Target, a plasmid pRiA4b ORF-3 family protein from Actinomycetospora (possibly one domain of it): MRKKARRTTRTTRIHLVGLALNGVEPPVTRSLELAADTDLEDLHLVLQAAMGWSNSHLHEFEVGGVTYGEPEGDEMEDEAGVRLSSLVEVGGTLTYTYDYGDLWGHTLTVLALSEPEPGVTYPRLVSAAGACPPEDCGGPMGYADLLAALRDPDDASHDEVVDWLGADFDPADPQREQLEQALAAQAWTPLGS

Starting design, a 63-residue minibinder: MTYKEFFKAYREFKARMQAAFAKNRAEGLTDEEYKQAKKMGADWRARVPKLLEEAREEARRRR

Structure prediction before any mutation:
Amino acid sequence: MRKKARRTTRTTRIHLVGLALNGVEPPVTRSLELAADTDLEDLHLVLQAAMGWSNSHLHEFEVGGVTYGEPEGDEMEDEAGVRLSSLVEVGGTLTYTYDYGDLWGHTLTVLALSEPEPGVTYPRLVSAAGACPPEDCGGPMGYADLLAALRDPDDASHDEVVDWLGADFDPADPQREQLEQALAAQAWTPLGS
Amino acid sequence: MTYKEFFKAYREFKARMQAAFAKNRAEGLTDEEYKQAKKMGADWRARVPKLLEEAREEARRRR
Repeated sequence: MRKKARRTTRTTRIHLVGLALNGVEPPVTRSLELAADTDLEDLHLVLQAAMGWSNSHLHEFEVGGVTYGEPEGDEMEDEAGVRLSSLVEVGGTLTYTYDYGDLWGHTLTVLALSEPEPGVTYPRLVSAAGACPPEDCGGPMGYADLLAALRDPDDASHDEVVDWLGADFDPADPQREQLEQALAAQAWTPLGS
Repeated sequence: MTYKEFFKAYREFKARMQAAFAKNRAEGLTDEEYKQAKKMGADWRARVPKLLEEAREEARRRR
């Protein structure tokens, strides 16, 4: 399906977006409905909330060989005012990297475009699987080690990991209610923009 | 280090880590390869704050 911005422009259309955290097991995924005219600056905040990140590190988007973010010198385009709908058609992807040290890579896929549903608050979390990894755990490989230590009481780091995550940390549980609560801070009215 | 140099180093680091992770997923890394990839990641993480501060200072001198 193609975007029809000029002839069918309303307040906004809605993207269904799939989000996958790269290189993590069990898989961490989300799907969201969000305004098609969401700019990358706002998209960053939506992704942080939908994932469960705390926005304590730098980030970047990449699409078509172009990098967007908060400008650090002249090495990337400014993300402010750049609309997701201007960069990616339905079926297209972009990359979102959070934390230049830990390298949390995410693949975003624009899955569909639809009309806003009356009475629905956006962004809306449609599905969630997998817990967000803890901040500063050393990226995908560090997280794998952390989980292995959590599951092995004889691991030298086991007690420290239990103190950090809690003995009941479940890497398969996205804690969806917490994600929805964080997303509520990003909410907007579909017909009043 | 300038922002240009930092981001060049970052892109090189990112490509190497992505390649290591892809190999691990597809065929597994040897213990030595896994240890080496972890050390590369840890070394980079330790350097990032200083390298960014150097780039920020250099950008201020150019204003």

The binder meets the target with two helices. The first lies against an acidic stretch around target E72 and E75, the strand residue E60, and the loop bearing Y100 and L103. The second reaches that loop, target L58, and the target helix carrying M141 and D145. All structures and binding effects are computational predictions, with no experimental measurements behind them.

## Candidate 1: L29F + R45K

L29F + R45K is expected to reduce affinity sharply. In the binder's loop, L29 grazes target M141, whereas phenylalanine finds no stable partner. On helix 2, lysine keeps R45's salt bridge to target D102 but loses its contact and backbone hydrogen bond with G138, and the binder shifts. Arginine's broader guanidinium group may bridge these sites better, though either mutation could be responsible.

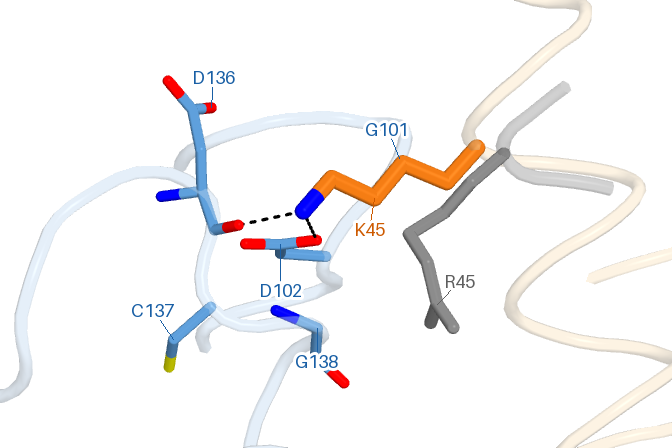
R45K near target G101, D102 and G138, with the old side chain gray, the new one orange and target residues blue. Dashes in these pictures mark polar contacts in a single prediction; a bond that most other predictions lack is treated as absent in the text.

## Candidate 2: M17R + F21Y

The calculation disfavors M17R + F21Y. On helix 1, arginine retains methionine's contact with target L103, tyrosine sits more firmly against target P140, and binder W44 gains contact with target G101. These contacts do not explain the decline, although a charge beside leucine may be costly.

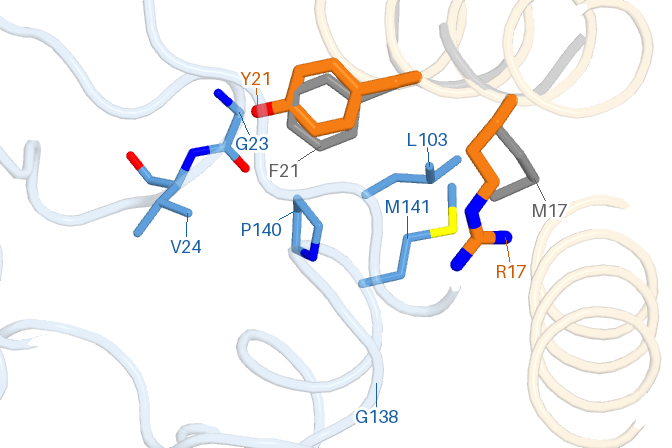
M17R and F21Y with target L103, P140 and M141.

## Candidate 3: L29Y

L29Y alone is expected to hurt. Both side chains only brush target M141, so the contacts offer no explanation; an aromatic ring may suit the binder's own loop poorly.

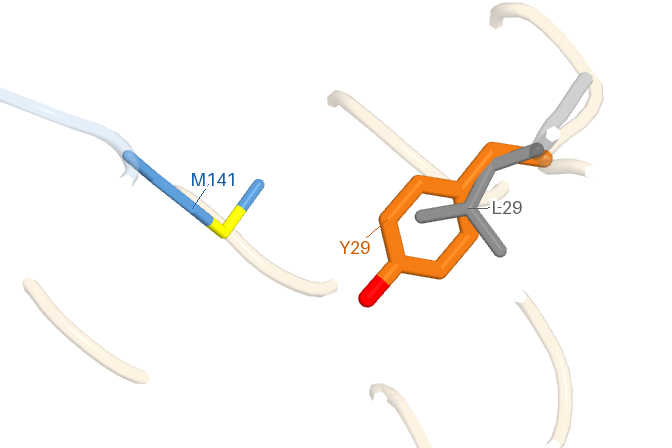
L29Y beside target M141.

## Candidate 4: F6D + A37V

F6D + A37V is strongly disfavored by the calculation. Aspartate gives up F6's packing against target Y100 and brings negative charge toward an acidic surface, the likelier liability. Valine on helix 2 still touches target M141. Binder K4 gains a salt bridge to target D74, but binder Y3 and Y10 lose their hydrogen bonds to target E72 and E60, respectively.

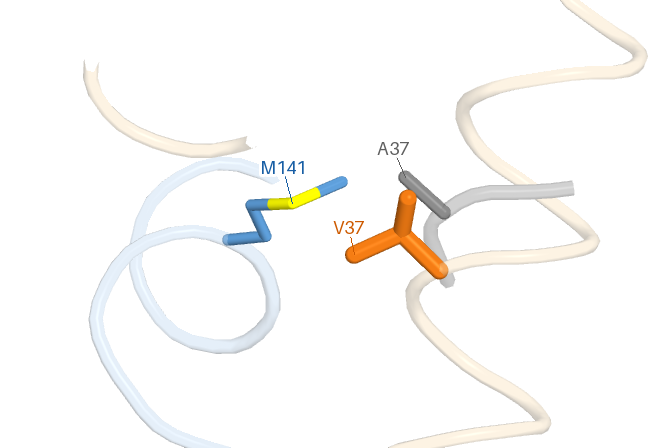
A37V beside target M141.

## Candidate 5: Y3R + F13R

A large loss of affinity is predicted for Y3R + F13R. In the parent sequence, Y3 hydrogen-bonds to target E72 and lies against E72 and G73, while F13 covers target L103. The mutant cannot be placed reliably, so its contacts are unknown. Losing both helix 1 rings may remove too much packing surface.

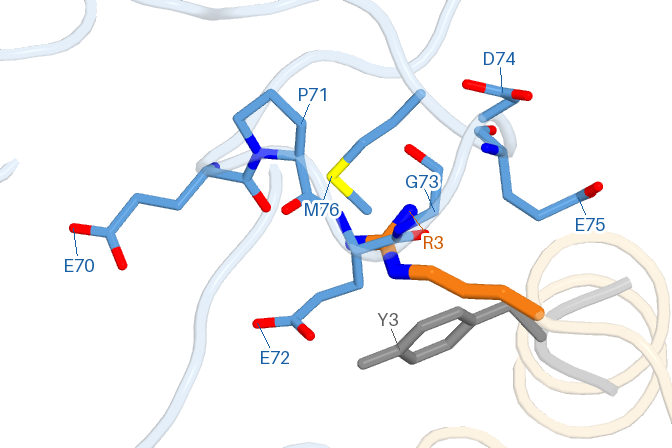
Y3R, with the variant laid onto the earlier design's pose, near target E72 and G73.

## Candidate 6: L29Y + K38R

L29Y + K38R is expected to reduce affinity. Tyrosine again only skims target M141. On helix 2, arginine preserves K38's contact with M141 and salt bridge to target D145, but no longer packs against D145. Binder K14 also loses target L103. Since L29Y is unfavorable alone, K38R need not be at fault.

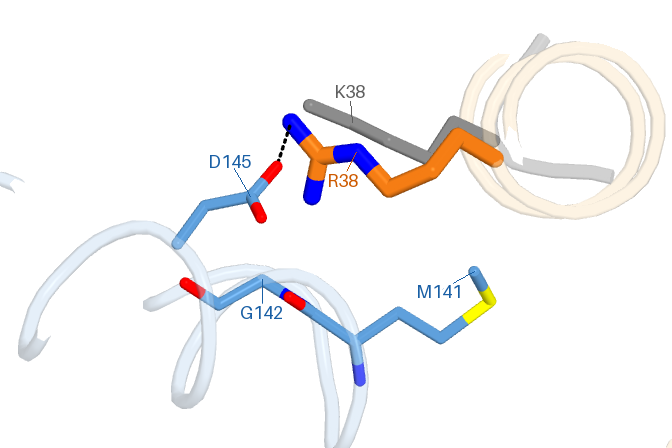
K38R with target M141 and D145.

## Candidate 7: Y10M

The calculation disfavors Y10M. Y10, on helix 1, hydrogen-bonds to target E60 and nestles against E60, Y100 and L103. Methionine can make no equivalent hydrogen bond, and the binder adopts a different pose, with M10 against target D136, C137 and G138. This suggests that the tyrosine helps fix the binder's orientation.

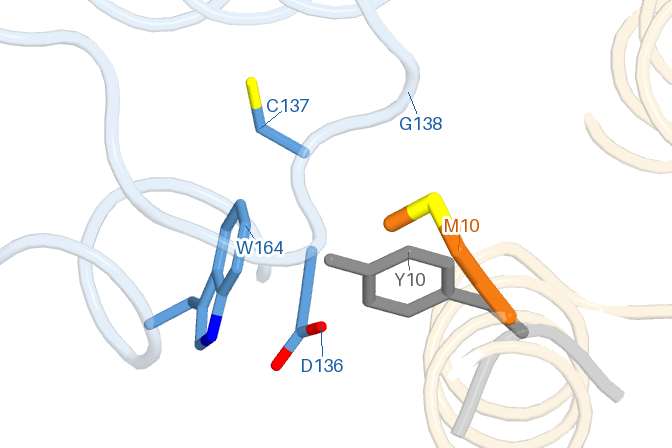
Y10M, with the old binder laid onto the new pose, near target D136, C137 and G138.

## Candidate 8: F7T

F7T is expected to hurt binding. The helix 1 phenylalanine spans target E72, E75, M76 and Y100, whereas threonine reaches only E75. The small, polar side chain probably leaves this space underfilled.

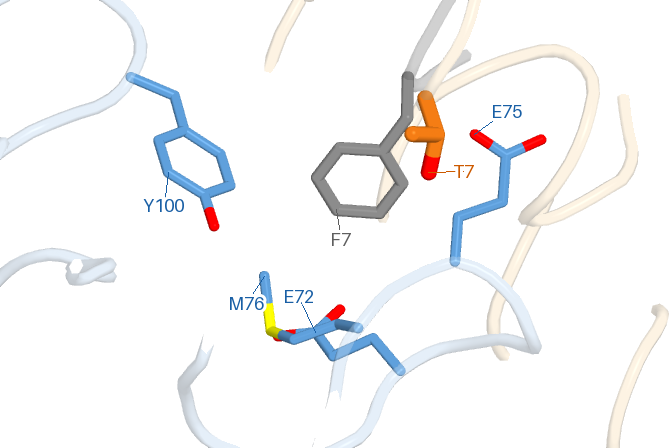
F7T among target E72, E75, M76 and Y100.

## Candidate 9: L52F

L52F is expected to enhance affinity. Phenylalanine keeps leucine's contact with target L58 and extends to target E72, plausibly burying more surface toward the end of helix 2. This candidate becomes the parent sequence.

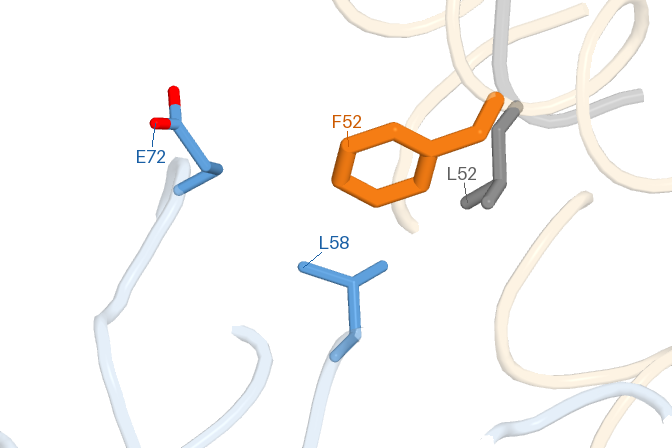
L52F with target L58 and E72.

## Candidate 10: Y3L + F7Y

The calculation favors Y3L + F7Y. Leucine stays against target E72 but gives up Y3's hydrogen bond, while binder R56 gains packing and a salt bridge with that glutamate. Y7 preserves F7's contacts with target E75, M76 and Y100. The smaller residue at position 3 may give R56 access to E72, but neither mutation is tested alone. Both enter the parent sequence.

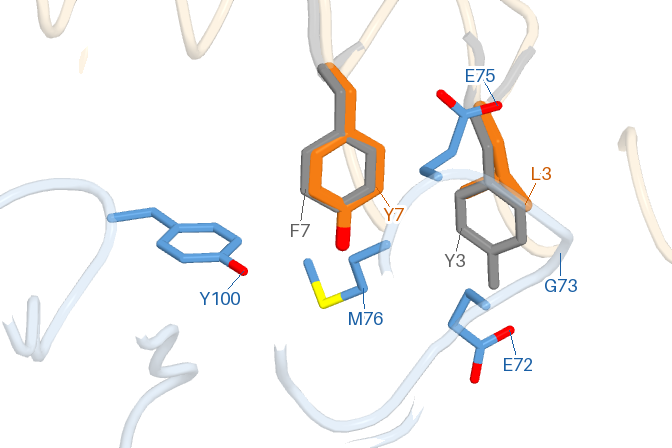
Y3L and F7Y with target E72, E75, M76 and Y100.

## Candidate 11: Y10L + Y34W

Y10L + Y34W is expected to reduce affinity substantially. Leucine retains target Y100 but loses L103 and the hydrogen bond to E60, and binder M17 also leaves L103. On helix 2, tryptophan touches target M141 and A144 without reproducing Y34's hydrogen bond to D145. Both mutations remove a hydroxyl paired with a carboxylate, so both may contribute.

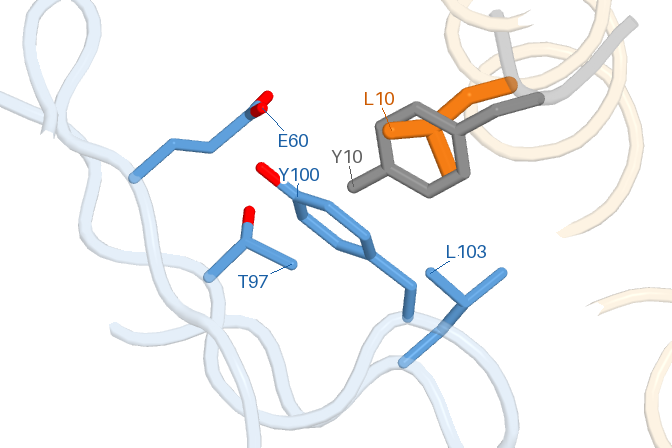
Y10L near target E60, Y100 and L103.

## Candidate 12: F52K

F52K is disfavored by the calculation. Lysine still touches target L58 but loses E72, despite their opposite charges. A new hydrogen bond from binder Y7 to target E72 and a salt bridge from binder R11 to target E75 do not compensate. As with leucine, the comparison suggests that a broad ring fits better here.

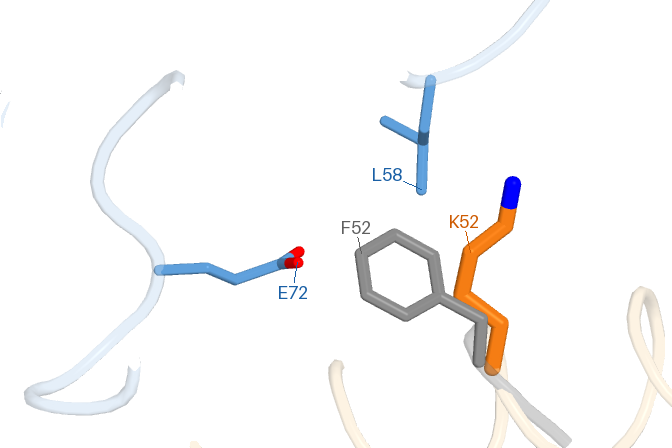
F52K with target L58 and E72.

## Candidate 13: Y10L + F21M

Y10L + F21M is expected to hurt. Leucine again keeps only target Y100, and binder M17 again loses target L103. Methionine extends position 21's contact from target P140 to M141, and binder K4, W44 and V48 gain packing. The lost hydrogen bond to target E60, shared by every Y10 replacement, is a plausible cause, though F21M is not isolated.

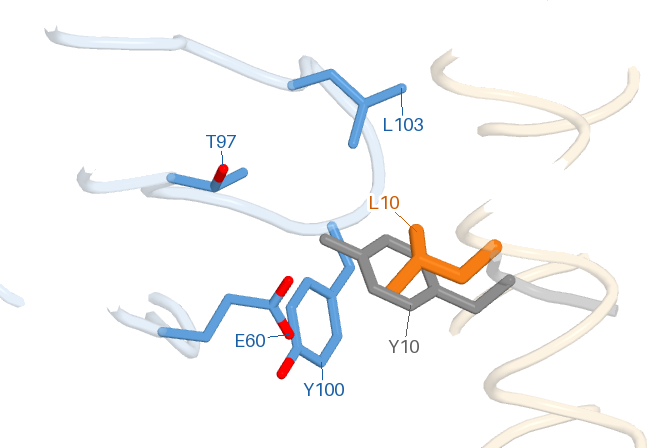
Y10L with target E60, T97, Y100 and L103.

## Candidate 14: V48L + K50R

V48L + K50R is expected to help. On helix 2, valine only grazes target G101, whereas the longer leucine rests against target Y100. Neither lysine nor arginine at position 50 engages the target consistently, and binder R45 loses packing against target D102. The added hydrophobic contact is the likelier source of the gain, though an indirect effect of K50R remains possible. Both mutations join the parent sequence.

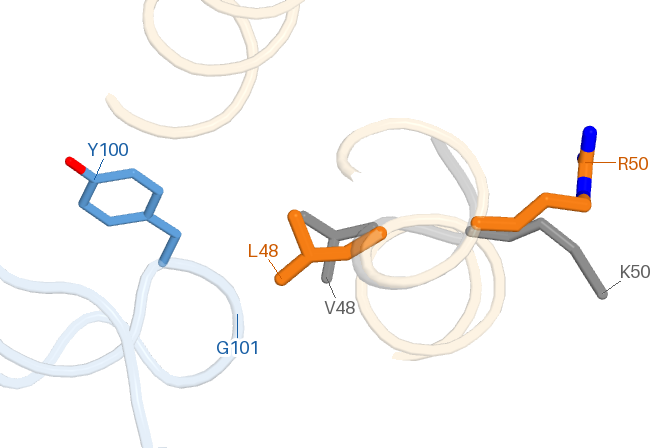
V48L and K50R with target Y100 and G101.

## Candidate 15: Y7R + A37P

The calculation strongly disfavors Y7R + A37P. Arginine keeps target M76 and forms a salt bridge to D74, but abandons E75 and Y100. Proline retains alanine's contact with target M141, yet lacks the backbone NH that helical hydrogen bonding requires. Lost aromatic packing, strain in helix 2, or both could explain the result.

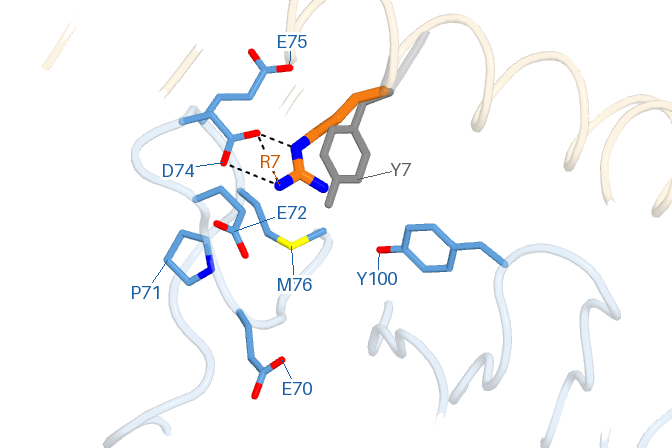
Y7R near target D74, E75, M76 and Y100.

## Final design and target preferences

The best design overall is candidate 14: MTLKEFYKAYREFKARMQAAFAKNRAEGLTDEEYKQAKKMGADWRARLPRLFEEAREEARRRR

It carries Y3L + F7Y + V48L + K50R + L52F and is strongly favored over the starting design, with a confidently predicted interface.

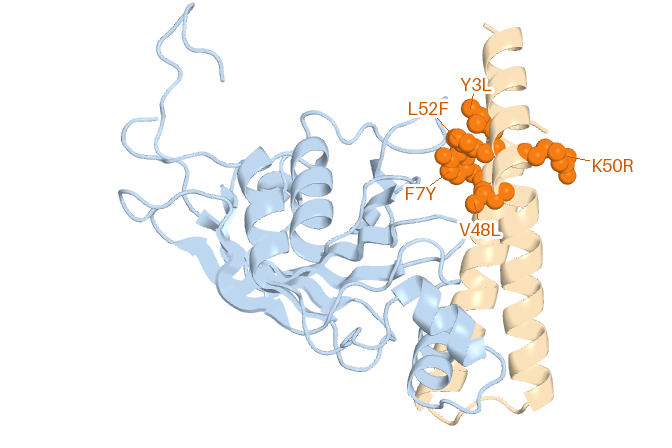
The final complex, with the target pale blue, the binder pale orange and side chains that differ from the start as orange spheres.

The predictions favor a hydrophobic core of binder F6, Y7, Y10 and L48 around target Y100, with binder F13 and M17 covering target L103. They prefer an aromatic ring at position 7, a tyrosine at position 10 that hydrogen-bonds to target E60, and phenylalanine over leucine or lysine at position 52, against target L58. Binder F21, Y34 and A37 cover target M141, with Y34 also hydrogen-bonding to D145.

Around this core, the model pairs basic binder residues with target acids: R11 and K14 with E60, K38 with D145, R45 with D102, and R56 with E72, beside binder L3. Positive charge appears to work best as a complement to packing, since every candidate that trades an interface ring for a charged side chain is disfavored. The predictions also argue against shrinking position 7, replacing Y10 or placing an aromatic ring at loop position 29 and, less conclusively, against proline within helix 2.